User: A tyrosine on a strand of my target, the bacterial 2-oxoacid:ferredoxin oxidoreductase subunit gamma, meets both a strand and a helix of my 72-residue minibinder. How do the two proteins fit together?

Target: MQERIIFAGFGGQGILFMGKLLCFAMMNKGLHVTYIPSYGAEMRGGTANCHVIVSDTPIASPLVTRATMSVVMNQPSYEKFKTRLEDGAYFFVNSSLVRTTEPPENVNILQVPATEKAHELGDVRLANMIMFGVINTAKKFMDTDYLFSQLPEFLGKKKLKFLDANKKAILEGERYAKDVLGIV

Starting binder: DLEKEMASMTPEQVIEELKKIKKKLPGTEVGVVRDGKTGRITVLFRKNGKPVEIVRLPESKSNIDIAEILNL

Computed backbone of the complex, before any changes:
């Protein structure tokens, strides 16, 4: 198993938090992992991306040229990264903020209204964790119980008050993936 | 070299050394590589799409607090 992943969006959408959580949990499972955060104009323009590789075999390069999956949370990220996917890749799109114009061929495009669903839960900042629940269900990175066992340490003392909200968002993403996207 | 010095440090001392390096390299973002076989961690201080400093942690520090490294 190897996943080469690009997470992208606006900086306030918790893109790096998603990548760090995946890396933290998979490192603790003993996998080969790389985490390479955004650089250049994204830092100054309010946009962010990170490259994450999770593998049970050694990783030759930490940078992702053709992703096996990508998660894009806004229109600029969709336009930038839609050409960076390999054939058969999974392309998770925050459909609340992204129109899939001129969609890439030979990829599995999954539309997730993550921002709208976060708003329904009472906090639009939860959109990243709704999307995390979707991708974990779709790609089967880890059991939900294992993921929840990692959250307290990942959040730390200062953010532990957000534990239940993050769990709820992840579960909503899992439900959406199963009930709407038809993922088993 | 720094890897050899870190082998004799506590995990907390290693984190403090990484923080000192971050302060000397303003504007960098921290990347992390973990070898799944050995558990060895390499920390990349990156600026303008390039690593400007690379710190390889000794194998004896493979159980260091990963969350603190990711959030440097």
């Amino acid at each position: 198993m190897q996943e080469r992943i690009i997470f992208a969006g606006f900086g306030g959408q918790g893109i790096l938090f998603m990548g760090k959580l995946l890396c933290f949990a998979m490192m603790n499972k003993g996998l080969h992992v790389t985490y390479i955060p955004s650089y250049g104009a994204e830092m100054r323009g309010g946009t962010a991306n990170c490259h994450v590789i999770v593998s049970d075999t050694p990783i030759a390069s930490p940078l992702v040229t053709r992703a096996t999956m990508s998660v894009v949370m806004n229109q600029p990220s969709y336009e930038k990264f839609k050409t960076r996917l390999e054939d058969g890749a999974y392309f998770f799109v925050n459909s609340s903020l992204v129109r899939t114009t001129e969609p890439p061929e030979n990829v599995n495009i999954l539309q997730v209204p993550a921002t709208e669903k976060a708003h329904e839960l009472g906090d639009v900042r939860l959109a990243n964790m709704i999307m995390f629940g979707v991708i974990n269900t779709a790609k089967k990175f880890m059991d939900t119980d294992y993921l929840f066992s990692q959250l307290p340490e990942f959040l730390g003392k200062k953010k532990l008050k957000f534990l239940d909200a993050n769990k709820k968002a992840i579960l909503e993403g899992e439900r959406y993936a199963k009930d709407v996207l038809g993922i088993v | 070299d720094l890897e050899k010095e870190m082998a004799s440090m506590t995990p907390e001392q290693v984190i403090e050394e990484l923080k000192k390096i971050k302060k000397k390299l303003p504007g960098t973002e921290v990347g992390v590589v973990r070898d799944g076989k050995t558990g060895r961690i390499t920390v990349l201080f990156r600026k303008n799409g390039k690593p400007v400093e690379i710190v390889r942690l000794p194998e004896s520090k493979s159980n260091i607090d990963i969350a603190e490294i990711l959030n440097l």

Advisor: The structures and binding outcomes here are all computed predictions, with no measurement behind them. That tyrosine is target Tyr35. The binder's first strand pairs with the target's strand through backbone hydrogen bonds, binder Val32 to target Tyr35 and binder Arg34 to target Val33. Alongside, the binder's third helix rests on target Lys20, Phe24, Met27 and Tyr35.

User: Binder Gly36, in a loop, hydrogen-bonds through its backbone to target His32. Is Gly36→Trp harmful or helpful?

Advisor: Very harmful, the predictions suggest. The variant finds no reliable placement on the target, perhaps because this loop cannot accommodate a bulky indole.

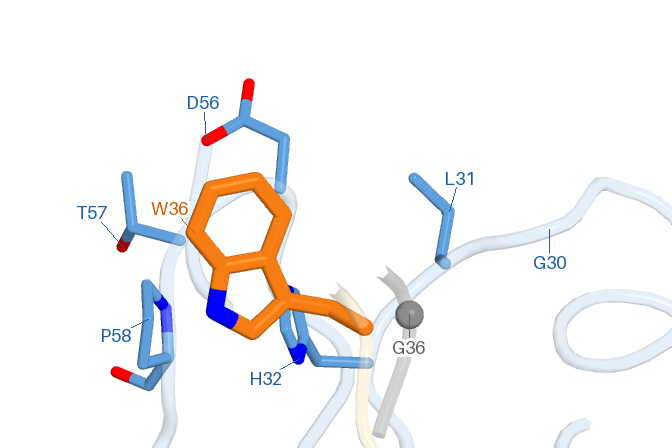
Gly36→Trp is laid onto the earlier pose near target His32 and Pro58, with the old side chain gray, the new one orange and target residues blue. Throughout, dashed lines are the polar contacts of just the one model drawn; only those that persist from model to model count as bonds in the text.

User: Binder loop residue Asn48 has no lasting target contact. Is the binder worse after Asn48→Ile than the current lead, the starting design?

Advisor: Yes, it is predicted to bind far worse, with no dependable docking. The contacts don't explain this, though a beta-branched side chain may suit the loop poorly.

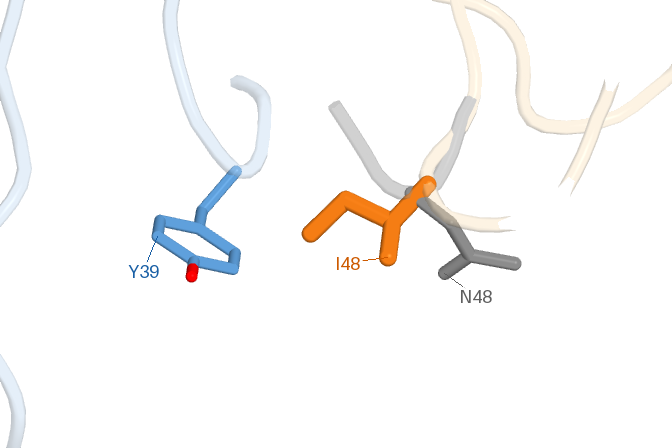
Asn48→Ile is shown with target Tyr39.

User: Back at binder Gly36, beside target His32, does Gly36→Ser raise, lower or preserve binding?

Advisor: It lowers predicted binding sharply, leaving the complex uncertain. Since small serine fares like tryptophan, the loop probably needs glycine's backbone freedom or has no room for any side chain.

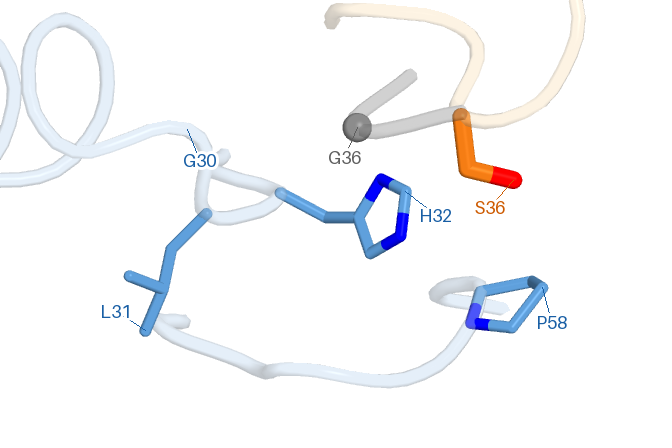
Gly36→Ser is shown with target Gly30, Leu31, His32 and Pro58.

User: Leu44, on the binder's second strand, only grazes target Ile36. If Leu44→Phe were made, would binding suffer?

Advisor: Yes, modelled binding suffers badly, and no clear bound arrangement emerges. The larger, rigid ring may disturb the packing of the binder's own sheet.

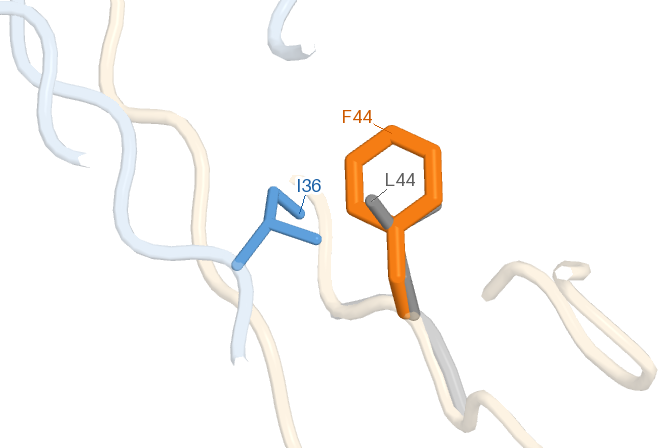
Leu44→Phe is shown with target Ile36.

User: Leu70, in the binder's third helix, lies against target Lys20, Phe24 and Tyr35, and its backbone hydrogen-bonds to that lysine. What's Leu70→Lys likely to do to binding?

Advisor: Diminish it greatly, by prediction. The binder no longer settles convincingly, plausibly because a positive charge replaces a hydrophobic anchor right beside target Lys20.

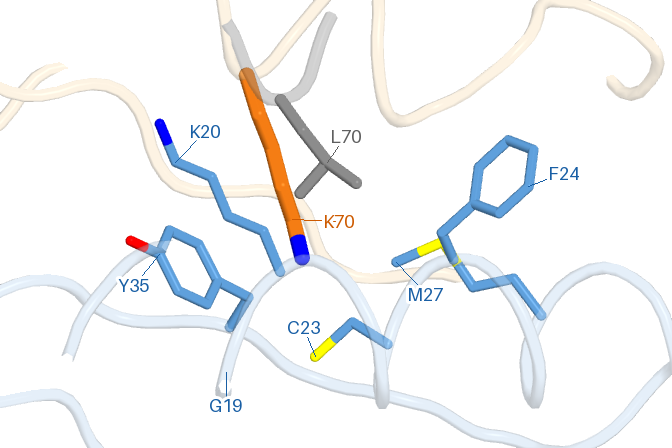
Leu70→Lys is laid onto the earlier pose among target Lys20, Phe24, Met27 and Tyr35.

User: Asp35, on the binder's first strand, brushes target His32. Is Asp35→Glu harmful or helpful?

Advisor: Strongly harmful, apparently, as no trustworthy complex is predicted. So slight a contact doesn't explain it. The charge is unchanged, so aspartate's shorter reach may help shape the adjoining loop.

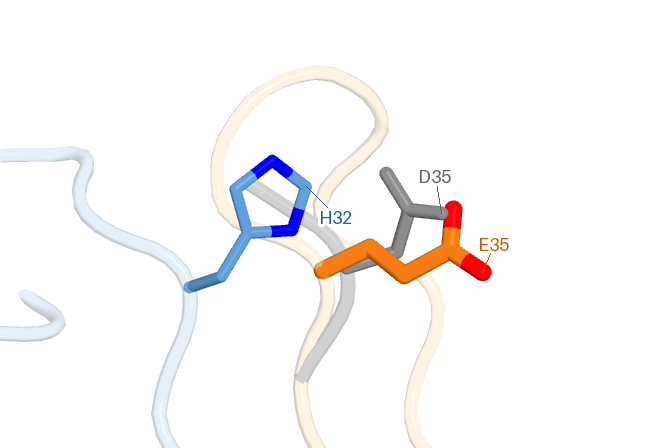
Asp35→Glu is shown with target His32.

User: Binder Gly31, on the same strand, lightly touches target Tyr35, Ile36 and Pro37. Does Gly31→Glu make a worse binder than the current lead?

Advisor: Yes, computed binding is much worse, and the binder's position is unresolved. A long, charged side chain probably fits badly where the strands meet.

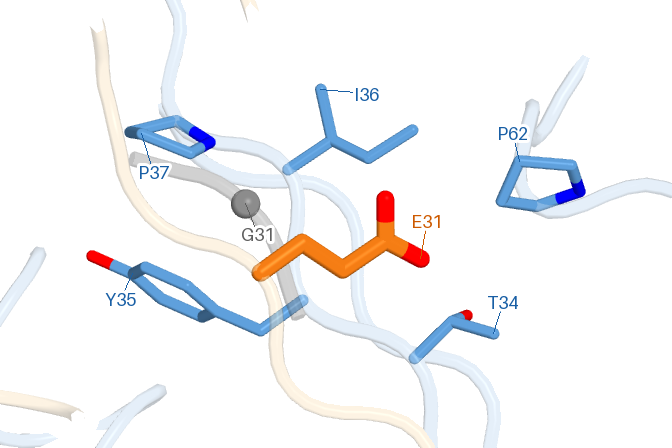
Gly31→Glu is shown with target Thr34, Tyr35, Ile36 and Pro37.

User: Does the smaller swap Gly31→Ala, by those same target residues, raise, lower or preserve binding?

Advisor: It lowers expected binding steeply, again without a credible fit. Even a methyl group seems too much, which points to space or backbone geometry more than charge.

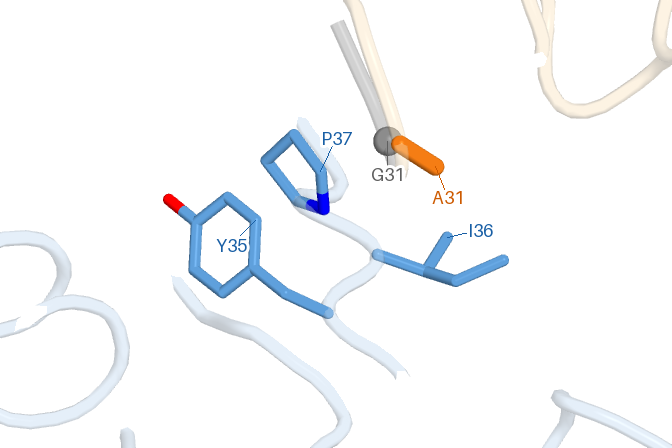
Gly31→Ala is shown with target Tyr35, Ile36 and Pro37.

User: Binder Glu29, earlier in that strand, rests on target Pro37. Would binding suffer with Glu29→His?

Advisor: Yes, severely, according to the prediction, which cannot place this variant with confidence. Histidine may lack the flexible reach or negative charge that suits this spot.

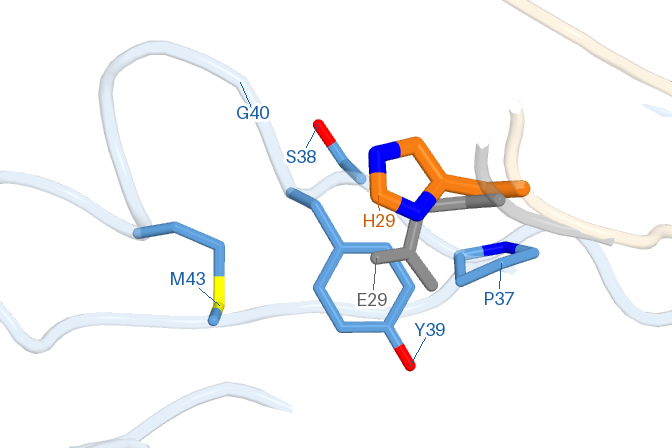
Glu29→His is shown with target Pro37, Ser38, Tyr39 and Met43.

User: Returning to binder Asn48, which has no steady partner on the target, what's Asn48→Phe likely to do?

Advisor: Enhance predicted binding greatly, making this variant the current lead. Binder Phe48 has no persistent target contact either, and binder Arg34 loses its hydrogen bond to the backbone of target Leu31, so the contacts don't account for the gain. Given isoleucine's result, hydrophobicity alone seems insufficient; the flat, aromatic side chain may steady the loop.

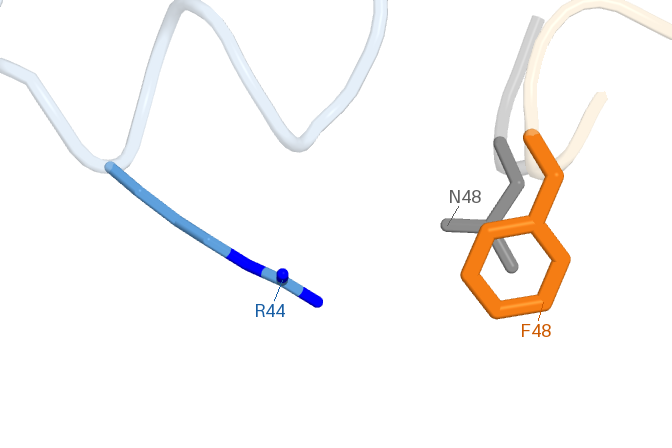
Asn48→Phe is shown with target Arg44.

User: Ile66, in the binder's third helix, sits against target Phe24 and Met27. Is Ile66→Leu harmful or helpful?

Advisor: Very harmful in the model, compared with the new lead. Leucine still meets both residues, so no lost partner explains the drop. Isoleucine's branching may simply match this hydrophobic surface more closely.

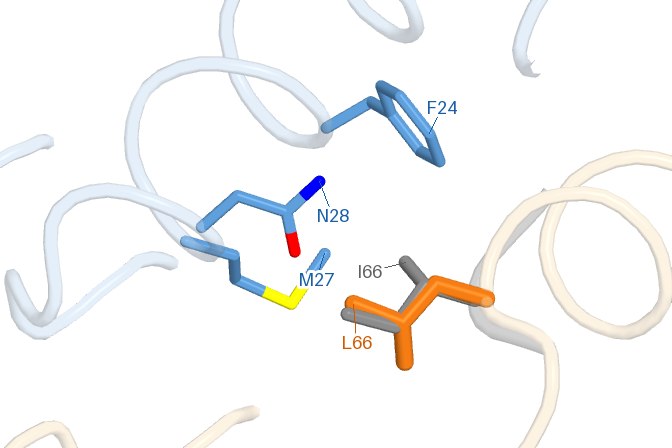
Ile66→Leu is shown with target Phe24, Met27 and Asn28.

User: Arg46, on the binder's second strand, leans on target Ile36. Is the binder worse after Arg46→Ile than the current lead?

Advisor: No, it is predicted to bind better, and the swap joins Phe48 in the lead. Binder Ile46 keeps the contact with target Ile36. A strand-favoring hydrocarbon probably suits that nonpolar partner better than a flexible, charged arginine does.

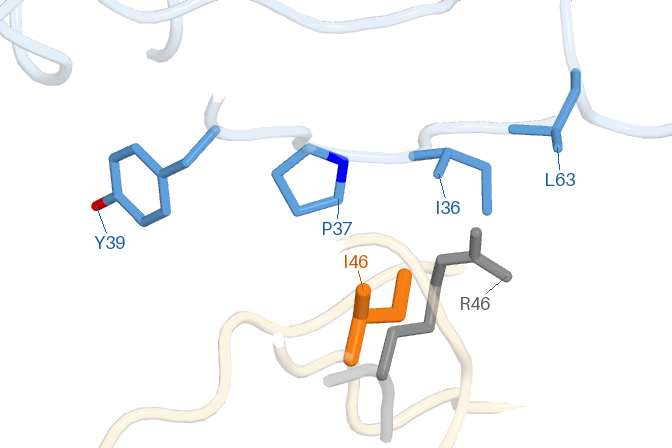
Arg46→Ile is shown with target Ile36, Pro37, Tyr39 and Leu63.

User: Binder Val32, on the first strand, touches target Met27 and pairs with the backbone of target Tyr35. Indicate whether Val32→Phe raises, lowers or preserves binding.

Advisor: It lowers computed binding by a wide margin. The residue keeps those contacts and adds packing against target Cys23, Val33 and Tyr35. However, binder Ala67 leaves target Phe24, and binder Asn71 loses its hydrogen bond to target Lys20. The ring seems to gain its contacts by wedging the binder's helix away.

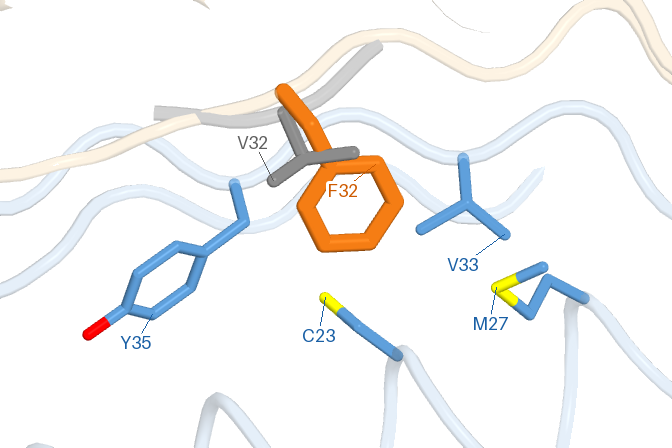
Val32→Phe is shown with target Cys23, Met27, Val33 and Tyr35.

User: Binder Gly31 still skims target Tyr35, Ile36 and Pro37. If Gly31→Val were made, would binding suffer?

Advisor: Yes, it is expected to suffer heavily, with no well-defined complex. Valine normally favors strands, yet it fares like alanine and glutamate, suggesting that any side chain crowds this position.

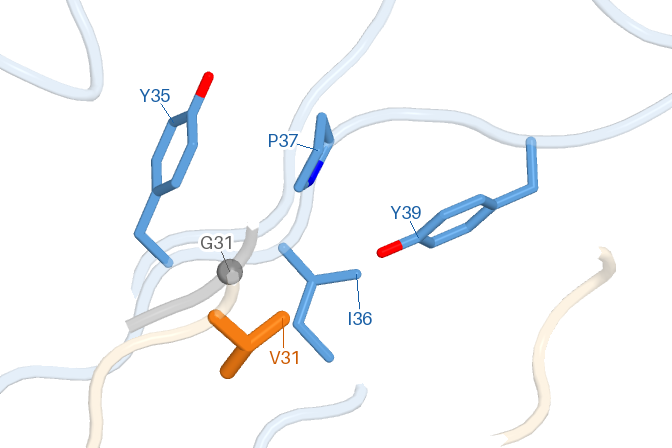
Gly31→Val is shown with target Tyr35, Ile36, Pro37 and Tyr39.

User: Next door, binder Val30 makes only glancing contact with target Tyr35 and Pro37. What's Val30→Tyr likely to do?

Advisor: Diminish modelled binding drastically, leaving the docking in doubt. Those faint contacts offer little explanation, but tyrosine may be too large for the binder's own packing.

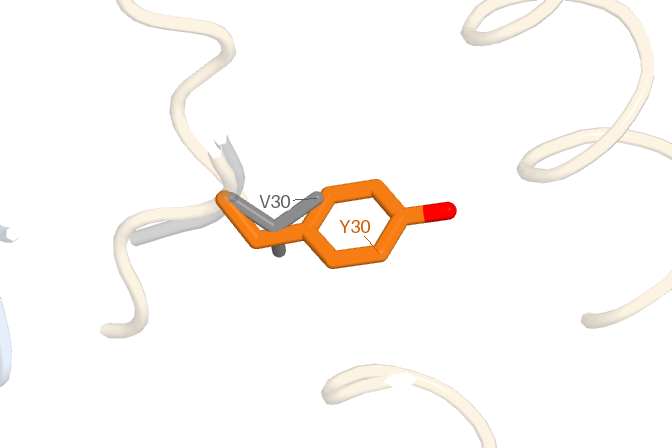
Val30→Tyr is shown with no target residue near enough to draw.

User: Binder Arg34, on the first strand, lies along target Met27, hydrogen-bonds to its backbone and pairs with target Val33. Is Arg34→Tyr harmful or helpful?

Advisor: Helpful, apparently: predicted binding improves, and the swap is carried forward. Binder Tyr34 keeps these interactions and also packs against target Val33. Its ring probably covers the nonpolar patch better, while its hydroxyl supplies the hydrogen bond to target Met27.

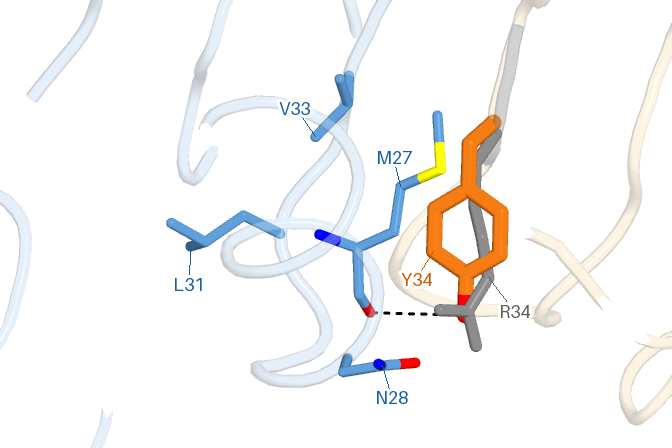
Arg34→Tyr is shown with target Met27, Asn28, Leu31 and Val33.

User: Binder loop residue Lys37 just reaches target His32. Is the binder worse after Lys37→Arg than the current lead?

Advisor: No, it is predicted to bind about the same, so the lead keeps lysine. Arginine's contact with target His32 is equally faint, and either long, positive side chain seems acceptable at this edge.

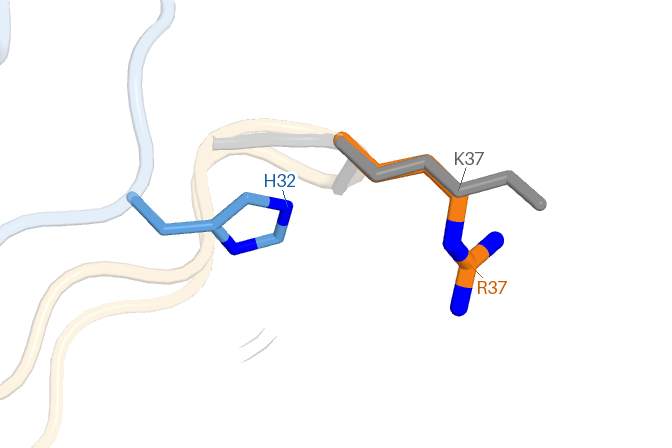
Lys37→Arg is shown with target His32.

User: Which design comes out best overall?

Advisor: The one carrying Arg34→Tyr + Arg46→Ile + Asn48→Phe. It is predicted to bind far better than the start, with a confidently modelled interface in which binder Glu29 also hydrogen-bonds to target Ser38.

Final binder: DLEKEMASMTPEQVIEELKKIKKKLPGTEVGVVYDGKTGRITVLFIKFGKPVEIVRLPESKSNIDIAEILNL

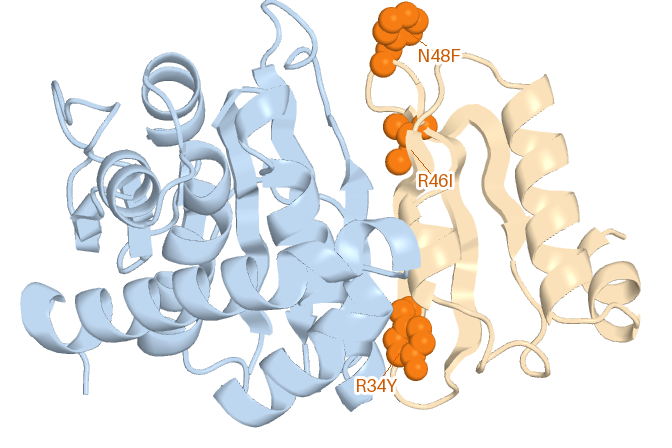
The whole final complex shows the target in pale blue and the binder in pale orange, with binder Tyr34, Ile46 and Phe48 as orange spheres.

User: What does this target want from a binder?

Advisor: The predictions favor a strand that pairs closely with target Val33 and Tyr35. Along it, they favor binder Glu29 beside target Pro37 and Ser38, glycine at binder position 31, a compact valine at 32, and at 34 a tyrosine that can both cover target Met27 and hydrogen-bond to its backbone. On the neighboring strand, nonpolar binder Ile46 suits target Ile36.

The other half of the predicted interface is helical. Binder Ile66, Ala67 and Leu70 cover the hydrophobic surface around target Phe24, while binder Asn71 hydrogen-bonds to target Lys20. In the binder's loops, the predictions favor glycine at 36 and phenylalanine at 48, although the latter's benefit is unexplained and isoleucine is no substitute.

They disfavor adding side chains at binder Gly31 or Gly36, putting rings at binder positions 29, 30, 32 or 44, and placing lysine at 70. Even the conservative swaps Asp35→Glu and Ile66→Leu carry large predicted costs, so exact shape appears to matter here as much as chemical class.